# Reading the interface between a minibinder and a GNAT acetyltransferase

The target is a GNAT-family acetyltransferase from Porphyromonas, possibly a single domain of the protein.

Target sequence: MTDLFSSEQVRLRALEPEDLDFLYLWENDAELRESGNMLVPIGRNRLKEYIEKSSEGLMELGMMRLVICLSDDDKPVGAIDLYEYDAFHRRVAVGLFVIPEYRRLGIAVESLRKISHYVLDYLRLHQIIAYVLEDNKPSRMLFEAAGFEHTATLRQWMWHAGDYSDVLLYQLWKR

Starting minibinder, 76 residues: GERRKPTDEELREYKAAAKPVVRFFARMGDRIGSLTPEEEEELDRLVADANAKKREGGITDSEQIDYLRANREALR

Computed backbone of the complex, before any changes:
Amino acid sequence: MTDLFSSEQVRLRALEPEDLDFLYLWENDAELRESGNMLVPIGRNRLKEYIEKSSEGLMELGMMRLVICLSDDDKPVGAIDLYEYDAFHRRVAVGLFVIPEYRRLGIAVESLRKISHYVLDYLRLHQIIAYVLEDNKPSRMLFEAAGFEHTATLRQWMWHAGDYSDVLLYQLWKR
Amino acid sequence: GERRKPTDEELREYKAAAKPVVRFFARMGDRIGSLTPEEEEELDRLVADANAKKREGGITDSEQIDYLRANREALR
């Protein structure tokens, strides 16, 4: 059951038009945004563009969104974004979100390991990076568990919750 | 966290608010990339209403997914 996008627990699949209803609902849910483990919003225009250009890959669109599904019934439980793709430096940023009921079951770390393997070993990019708010301890633990290294702190990087916050830069690169 | 289960009325109210969201996306199909400003305002209102009813009824995100999937099947 293990391939680039599947394991016993999770299956990562391409975004489909029918997924837009729950993605819009999630992205516009203030309670989920406040829980601190949110995707970087893509915005309606970017999401529409992605759908219109069919399933073109990361290289053409500069982004890629996959849906995290349970392997046994394909129930969507989260999403992964690849963004800030840089072809010259062979680098991409990642964000992911899992709905609260499925957190702490290993789904997020397994999904992150799968997408990292895809980026580094299949796409042959040099590195995958993540930006994590300093006080987002669950995300920090997630990226560390997936083998990412905290390599820099971007001070006062993000306007968040009425104040500026530090952002930790996590990196995973080919050695 | 511990939560109470939604009442039957709360479930009905959520389903009533969520159904138009599912129908909007089904109606738009490939045109989702070219909504008019009026259509974008409609979508924003439908999504806000559905999320409000979800919160009022204590509907979990997992339950929301189950309902959206069931509603899409009913439209086929």

The site comprises the target's largely helical stretch from Glu18 to Leu32, a helical face bearing Arg44, Lys48 and Glu52, and loops spanning Asp73 to Pro76 and Ile99 to Tyr102. All structures and outcomes here are computed predictions, untested by experiment. Each step makes substitutions in the parent sequence, meaning the best binder design so far.

## Step 1: p.Asn51Asp/p.Ile65Met

Asn51, in binder helix 2, hydrogen-bonds to the backbone of target Leu25 and Asn28 and touches Asp29. Ile65, in helix 3, rests against target Phe22, Trp26, Lys75 and Pro76. Would you expect aspartate at 51 and methionine at 65 to loosen the binder's hold?

Result: Yes, the predicted hold loosens greatly. Met65 keeps the same partners, but Asp51 loses the hydrogen bonds and touches only target Asn28. A negative charge near target Asp29 is a plausible cause, though the substitutions cannot be separated here.

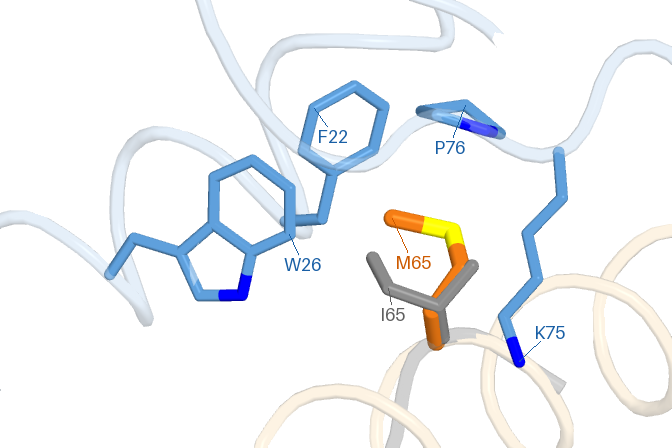
Binder p.Ile65Met, with the old side chain gray and the new one orange, beside target Phe22, Trp26, Lys75 and Pro76 in blue. Throughout, dashed lines are the polar contacts of just the one model drawn; the text goes by what most predictions agree on, which may be fewer bonds.

## Step 2: p.Arg72Lys

Arg72, in binder helix 3, lies against target Glu18, hydrogen-bonds to its backbone and forms a salt bridge with Asp21. What is the expected affinity change with lysine?

Result: A predicted increase, and this becomes the parent sequence. Lys72 keeps the salt bridge and packing but loses the hydrogen bond, so the contacts do not explain the gain.

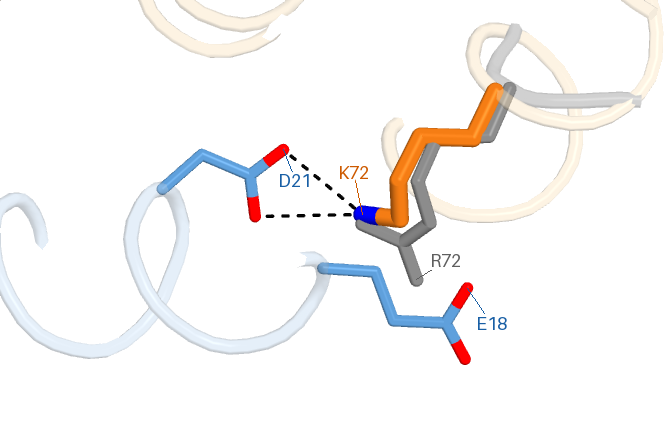
Binder p.Arg72Lys with target Glu18 and Asp21.

## Step 3: p.Leu43Lys/p.Arg69Leu

Leu43, in binder helix 2, has no consistent target partner in this parent sequence. Arg69, in helix 3, hydrogen-bonds to the backbone of target Asp73 and touches Lys75 and Pro76. Should a variant with Lys43 and Leu69 keep, gain or lose binding?

Result: It is predicted to lose a great deal, and no reliable bound arrangement emerges. Leucine cannot supply arginine's hydrogen bond, and Lys43 may repel target Arg44; either could be responsible.

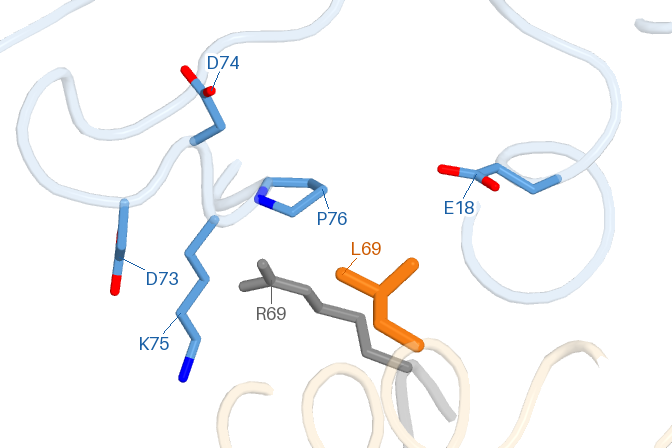
Binder p.Arg69Leu with target Glu18 and Asp73 to Pro76.

## Step 4: p.Asn51Leu/p.Lys72Arg

Binder Asn51 hydrogen-bonds to the target backbone at Leu25 and Asn28, while binder Lys72 meets target Glu18 and Asp21. With leucine at 51 and arginine restored at 72, is the variant going to bind worse?

Result: No, it is predicted to bind better and becomes the parent sequence. Leu51 nestles against target Leu25, Asn28 and Asp29, and Arg72 recovers its hydrogen bond. Only Leu51 now differs from the start, so it earns the credit for the gain over that design. Nonpolar packing beside target Leu25 apparently outweighs asparagine's hydrogen bonds.

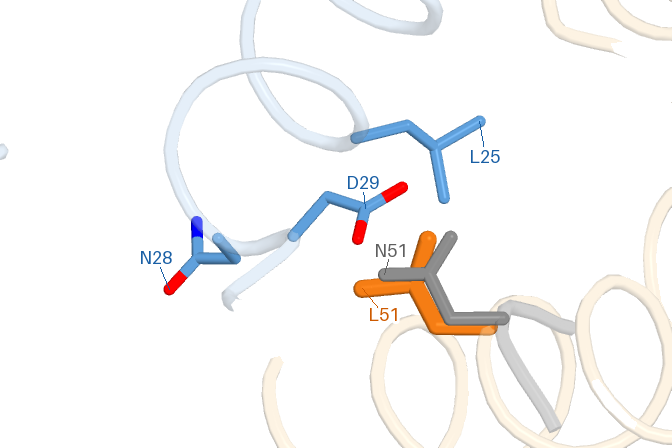
Binder p.Asn51Leu with target Leu25, Asn28 and Asp29.

## Step 5: p.Val22Tyr

Val22, in binder helix 1, only grazes target Asp21. What happens to binding if we go with tyrosine?

Result: Predicted binding gets much weaker. Tyr22 makes the same marginal contact, leaving the loss unexplained. Perhaps its large ring disturbs the binder's own packing.

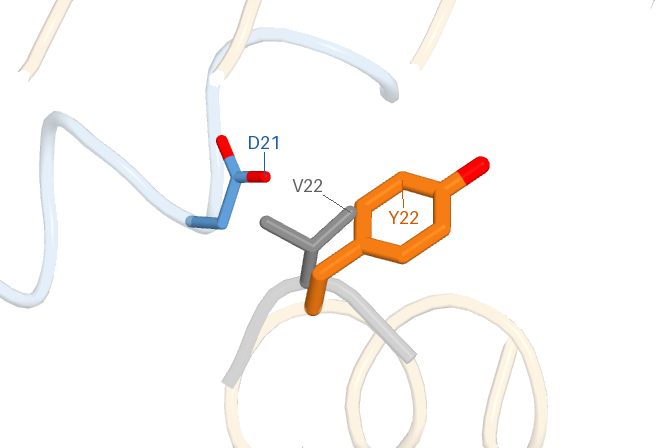
Binder p.Val22Tyr with target Asp21.

## Step 6: p.Phe25Tyr

Phe25, in binder helix 1, lies across target Leu20, Asp21 and Tyr24. Would you expect tyrosine's extra hydroxyl to loosen the hold?

Result: Yes, the modelled hold loosens sharply. Of those partners, the ring keeps only Tyr24. Some packing appears elsewhere, but binder Glu40 loses its salt bridge to target Lys48. A hydroxyl is costly to bury without a partner and may displace the ring.

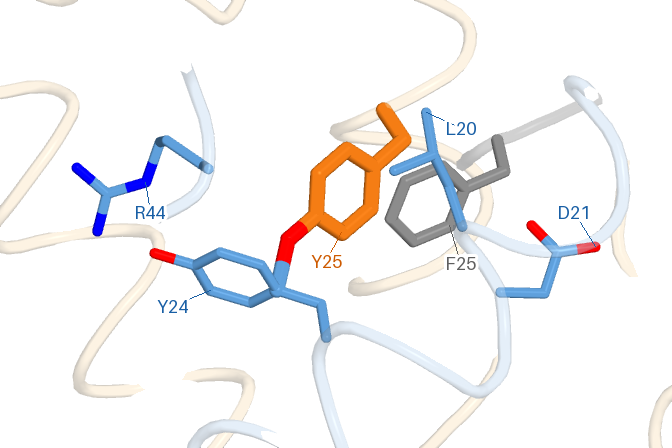
Binder p.Phe25Tyr with target Leu20, Asp21, Tyr24 and Arg44.

## Step 7: p.Met28His/p.Asp61Tyr

Met28, in binder helix 1, makes no lasting target contact. Asp61, in helix 3, touches target Leu32, Ile99 and Pro100 and sits near the acidic Asp29 and Glu101, with a backbone hydrogen bond to the latter. What affinity change do you expect from histidine at 28 and tyrosine at 61?

Result: A computed increase, and both enter the parent sequence. Tyr61 retains the packing and backbone bond, leans on target Asp29 and Glu101, and hydrogen-bonds to Asp29 and the Leu32 backbone. Binder Gln64 gains a hydrogen bond to target Trp26, while binder Lys54 loses its salt bridge to target Asp29. Relieved repulsion and fuller packing probably help. His28 finds no regular partner, but an indirect contribution remains possible.

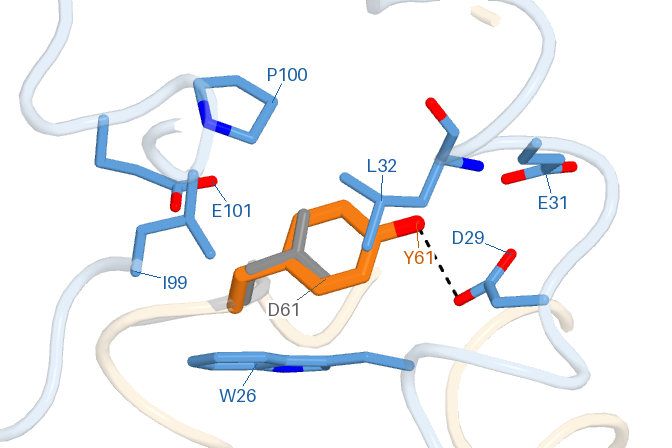
Binder p.Asp61Tyr with target Asp29, Leu32, Ile99, Pro100 and Glu101.

## Step 8: p.Ala50Lys/p.Ile65Ala

Ala50, in binder helix 2, just brushes target Leu25, while binder Ile65 covers target Phe22, Trp26, Lys75 and Pro76. Is a variant with Lys50 and Ala65 expected to keep, gain or lose binding?

Result: A heavy loss is predicted, with no dependable placement on the target. Alanine probably leaves a gap over the aromatic patch, although the long, charged Lys50 could also interfere.

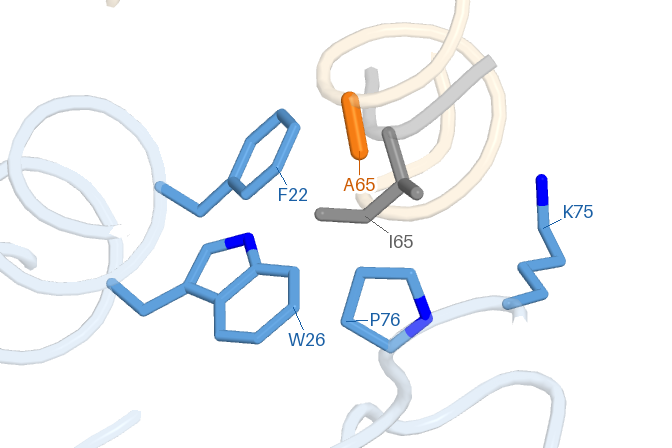
Binder p.Ile65Ala with target Phe22, Trp26, Lys75 and Pro76.

## Step 9: p.Asp44Gln

Asp44, in binder helix 2, forms a salt bridge with target Arg44. Is a variant with neutral glutamine going to bind worse?

Result: No, about equally in the prediction, and the parent sequence stands. Gln44 scarcely reaches the arginine. The bridge seems dispensable, perhaps because binder Glu40 also pairs with target Arg44.

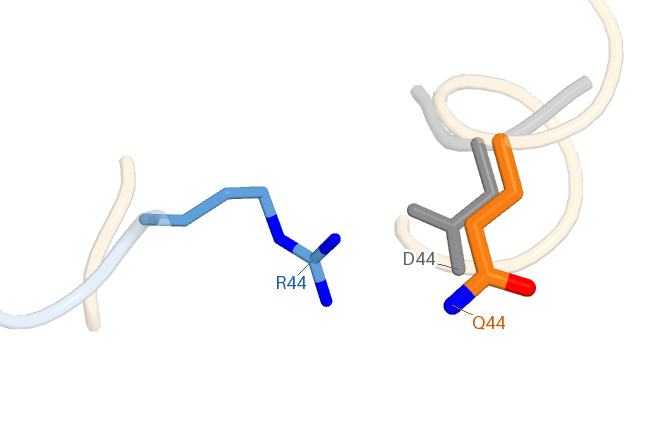
Binder p.Asp44Gln with target Arg44.

## Step 10: p.Ala50Val

Binder Ala50 makes only glancing contact with target Leu25. What happens to binding with the larger valine?

Result: Predicted binding is roughly unchanged, so alanine stays. Val50 now rests on target Leu25, and binder Val47 reaches target Tyr24. Extra packing here appears to add little.

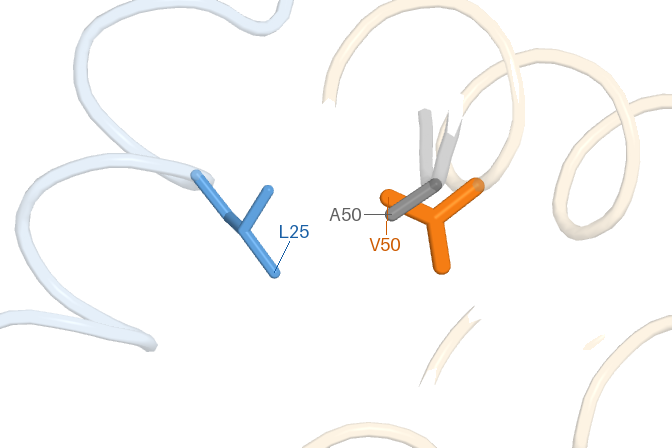
Binder p.Ala50Val with target Leu25.

## Step 11: p.Leu51Asp

Binder Leu51 sits against target Leu25, Asn28 and Asp29. Would you expect aspartate to loosen the hold?

Result: Yes, the predicted hold is far looser, and the binder's position becomes uncertain. Aspartate probably sacrifices nonpolar packing while repelling target Asp29. This supports the suspicion about Asp51 in step 1, without clearing Met65.

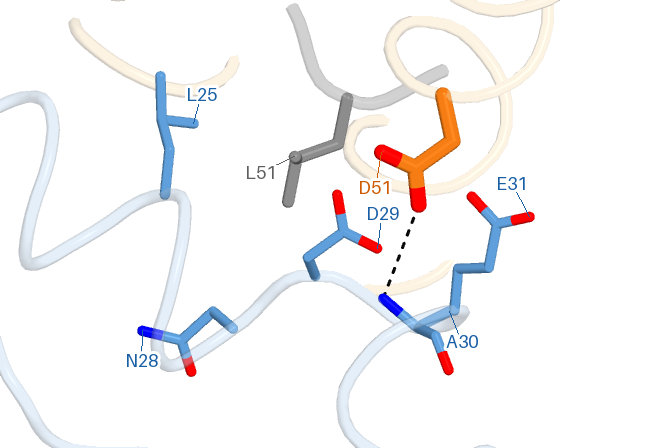
Binder p.Leu51Asp with target Leu25 and Asn28 to Glu31.

## Step 12: p.Gln64Glu

Gln64, in binder helix 3, hydrogen-bonds to target Trp26. What is the expected affinity change with glutamate?

Result: None to speak of is predicted, and glutamine stays. Glu64 only skims target Leu25 and Trp26, and binder Tyr61 loses its bond to the backbone of target Leu32. Neither lost hydrogen bond seems essential.

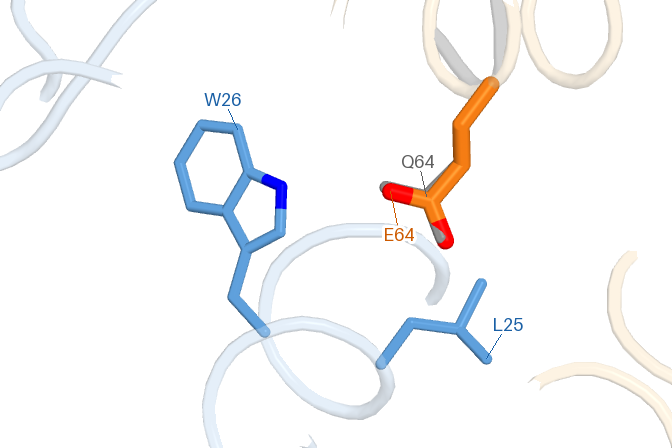
Binder p.Gln64Glu with target Leu25 and Trp26.

## Step 13: p.Phe25Pro

The ring of binder Phe25 meets target Leu20, Asp21 and Tyr24. Should a proline variant keep, gain or lose binding?

Result: It is expected to lose substantially, and the model gives no trustworthy complex. Proline removes the aromatic surface and lacks the backbone amide hydrogen a helix uses, so both packing and helix 1 may suffer.

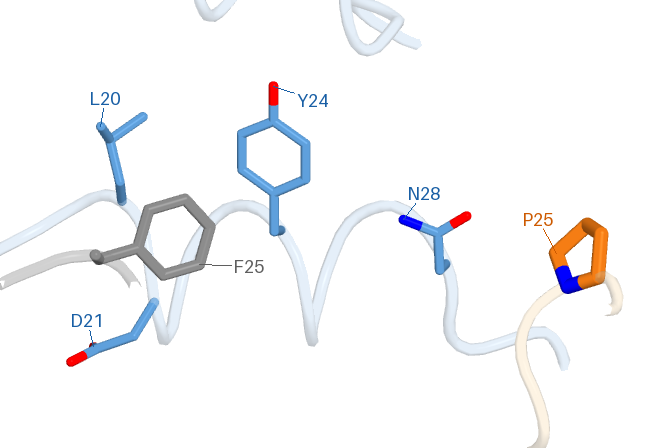
Binder p.Phe25Pro, laid onto the parent sequence's pose, with target Leu20, Asp21, Tyr24 and Asn28.

## Step 14: p.Tyr61Met

Binder Tyr61 combines packing and hydrogen bonding among target Asp29, Leu32 and Ile99 to Glu101. Is a methionine variant going to bind worse?

Result: Yes, it is predicted to bind worse. Met61 touches target Asp29, Phe97, Ile99 and Pro100 but makes no hydrogen bonds. The salt bridge from binder Lys54 to target Asp29 returns, apparently without compensating. This single substitution suggests that tyrosine's ring and hydroxyl offer more than flexible nonpolar bulk.

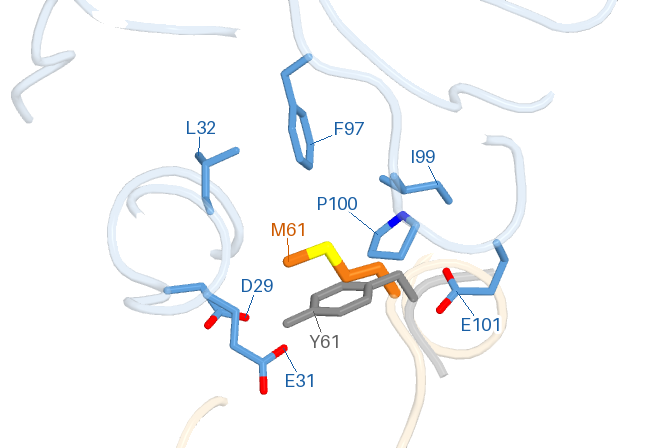
Binder p.Tyr61Met with target Asp29, Leu32, Phe97 and Ile99 to Glu101.

## Step 15: p.Gly33Asp

Gly33, in a binder loop, hydrogen-bonds through its backbone to target Glu52. What happens to binding if we put aspartate there?

Result: Computed binding stays about level, and glycine is retained. Asp33 loses that bond and touches target Lys48 instead, suggesting an adaptable loop.

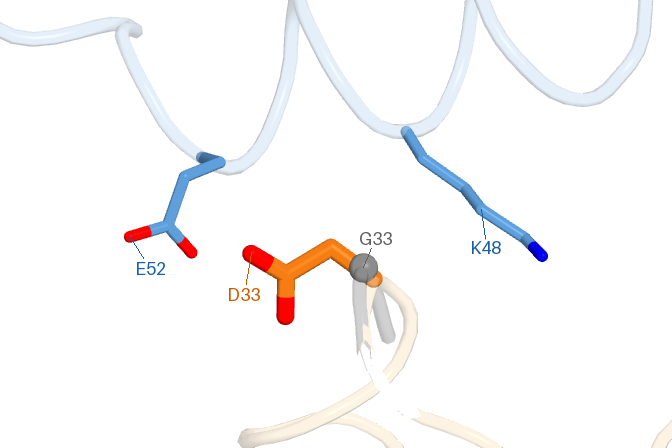
Binder p.Gly33Asp with target Lys48 and Glu52.

## Step 16: p.Leu43Gln/p.Tyr61Glu

Binder Leu43 now rests on target Tyr24, while binder Tyr61 lies between target Asp29, Leu32 and the Ile99 to Glu101 loop. Would you expect glutamine at 43 and glutamate at 61 to loosen the hold?

Result: Yes, the predicted hold loosens greatly. Gln43 keeps its contact with target Tyr24 and adds a hydrogen bond to Arg44. Glu61 loses tyrosine's side-chain hydrogen bonds and brings negative charge back beside target Asp29 and Glu101. Repulsion is a likely cause, though Gln43 may contribute.

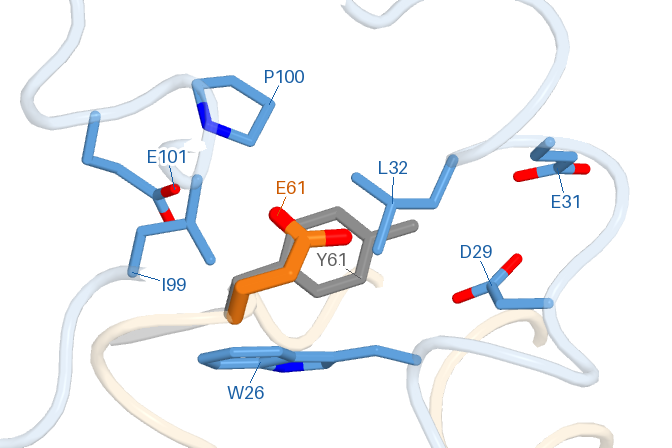
Binder p.Tyr61Glu with target Asp29, Leu32, Ile99, Pro100 and Glu101.

## What the target asks of a binder

The best design comes from step 7. It carries p.Met28His/p.Asn51Leu/p.Asp61Tyr and is predicted to bind far better than the start, with a confidently modelled interface.

Final sequence: GERRKPTDEELREYKAAAKPVVRFFARHGDRIGSLTPEEEEELDRLVADALAKKREGGITYSEQIDYLRANREALR

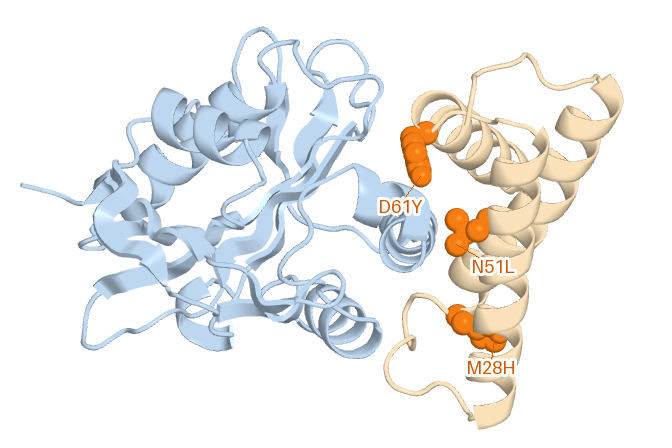
The final complex, with the target pale blue, the binder pale orange and side chains that differ from the start as orange spheres.

The predictions favor well-fitted nonpolar and aromatic side chains at three binder positions: phenylalanine at 25 against target Leu20 and Tyr24, leucine at 51 against target Leu25, and tyrosine at 61, which packs near target Leu32 while hydrogen-bonding to Asp29. They also favor keeping binder Ile65 over target Phe22 and Trp26, and binder Arg69 beside target Asp73, although that evidence comes only from paired substitutions. At binder position 72, either lysine or arginine supplies a positive partner for target Asp21.

Binder positions 33, 44, 50 and 64 tolerate the single substitutions tried, without predicted benefit. The predictions argue against tyrosine at 22, tyrosine or proline at 25, and acidic side chains at 51 or 61, where the target already presents negative charge.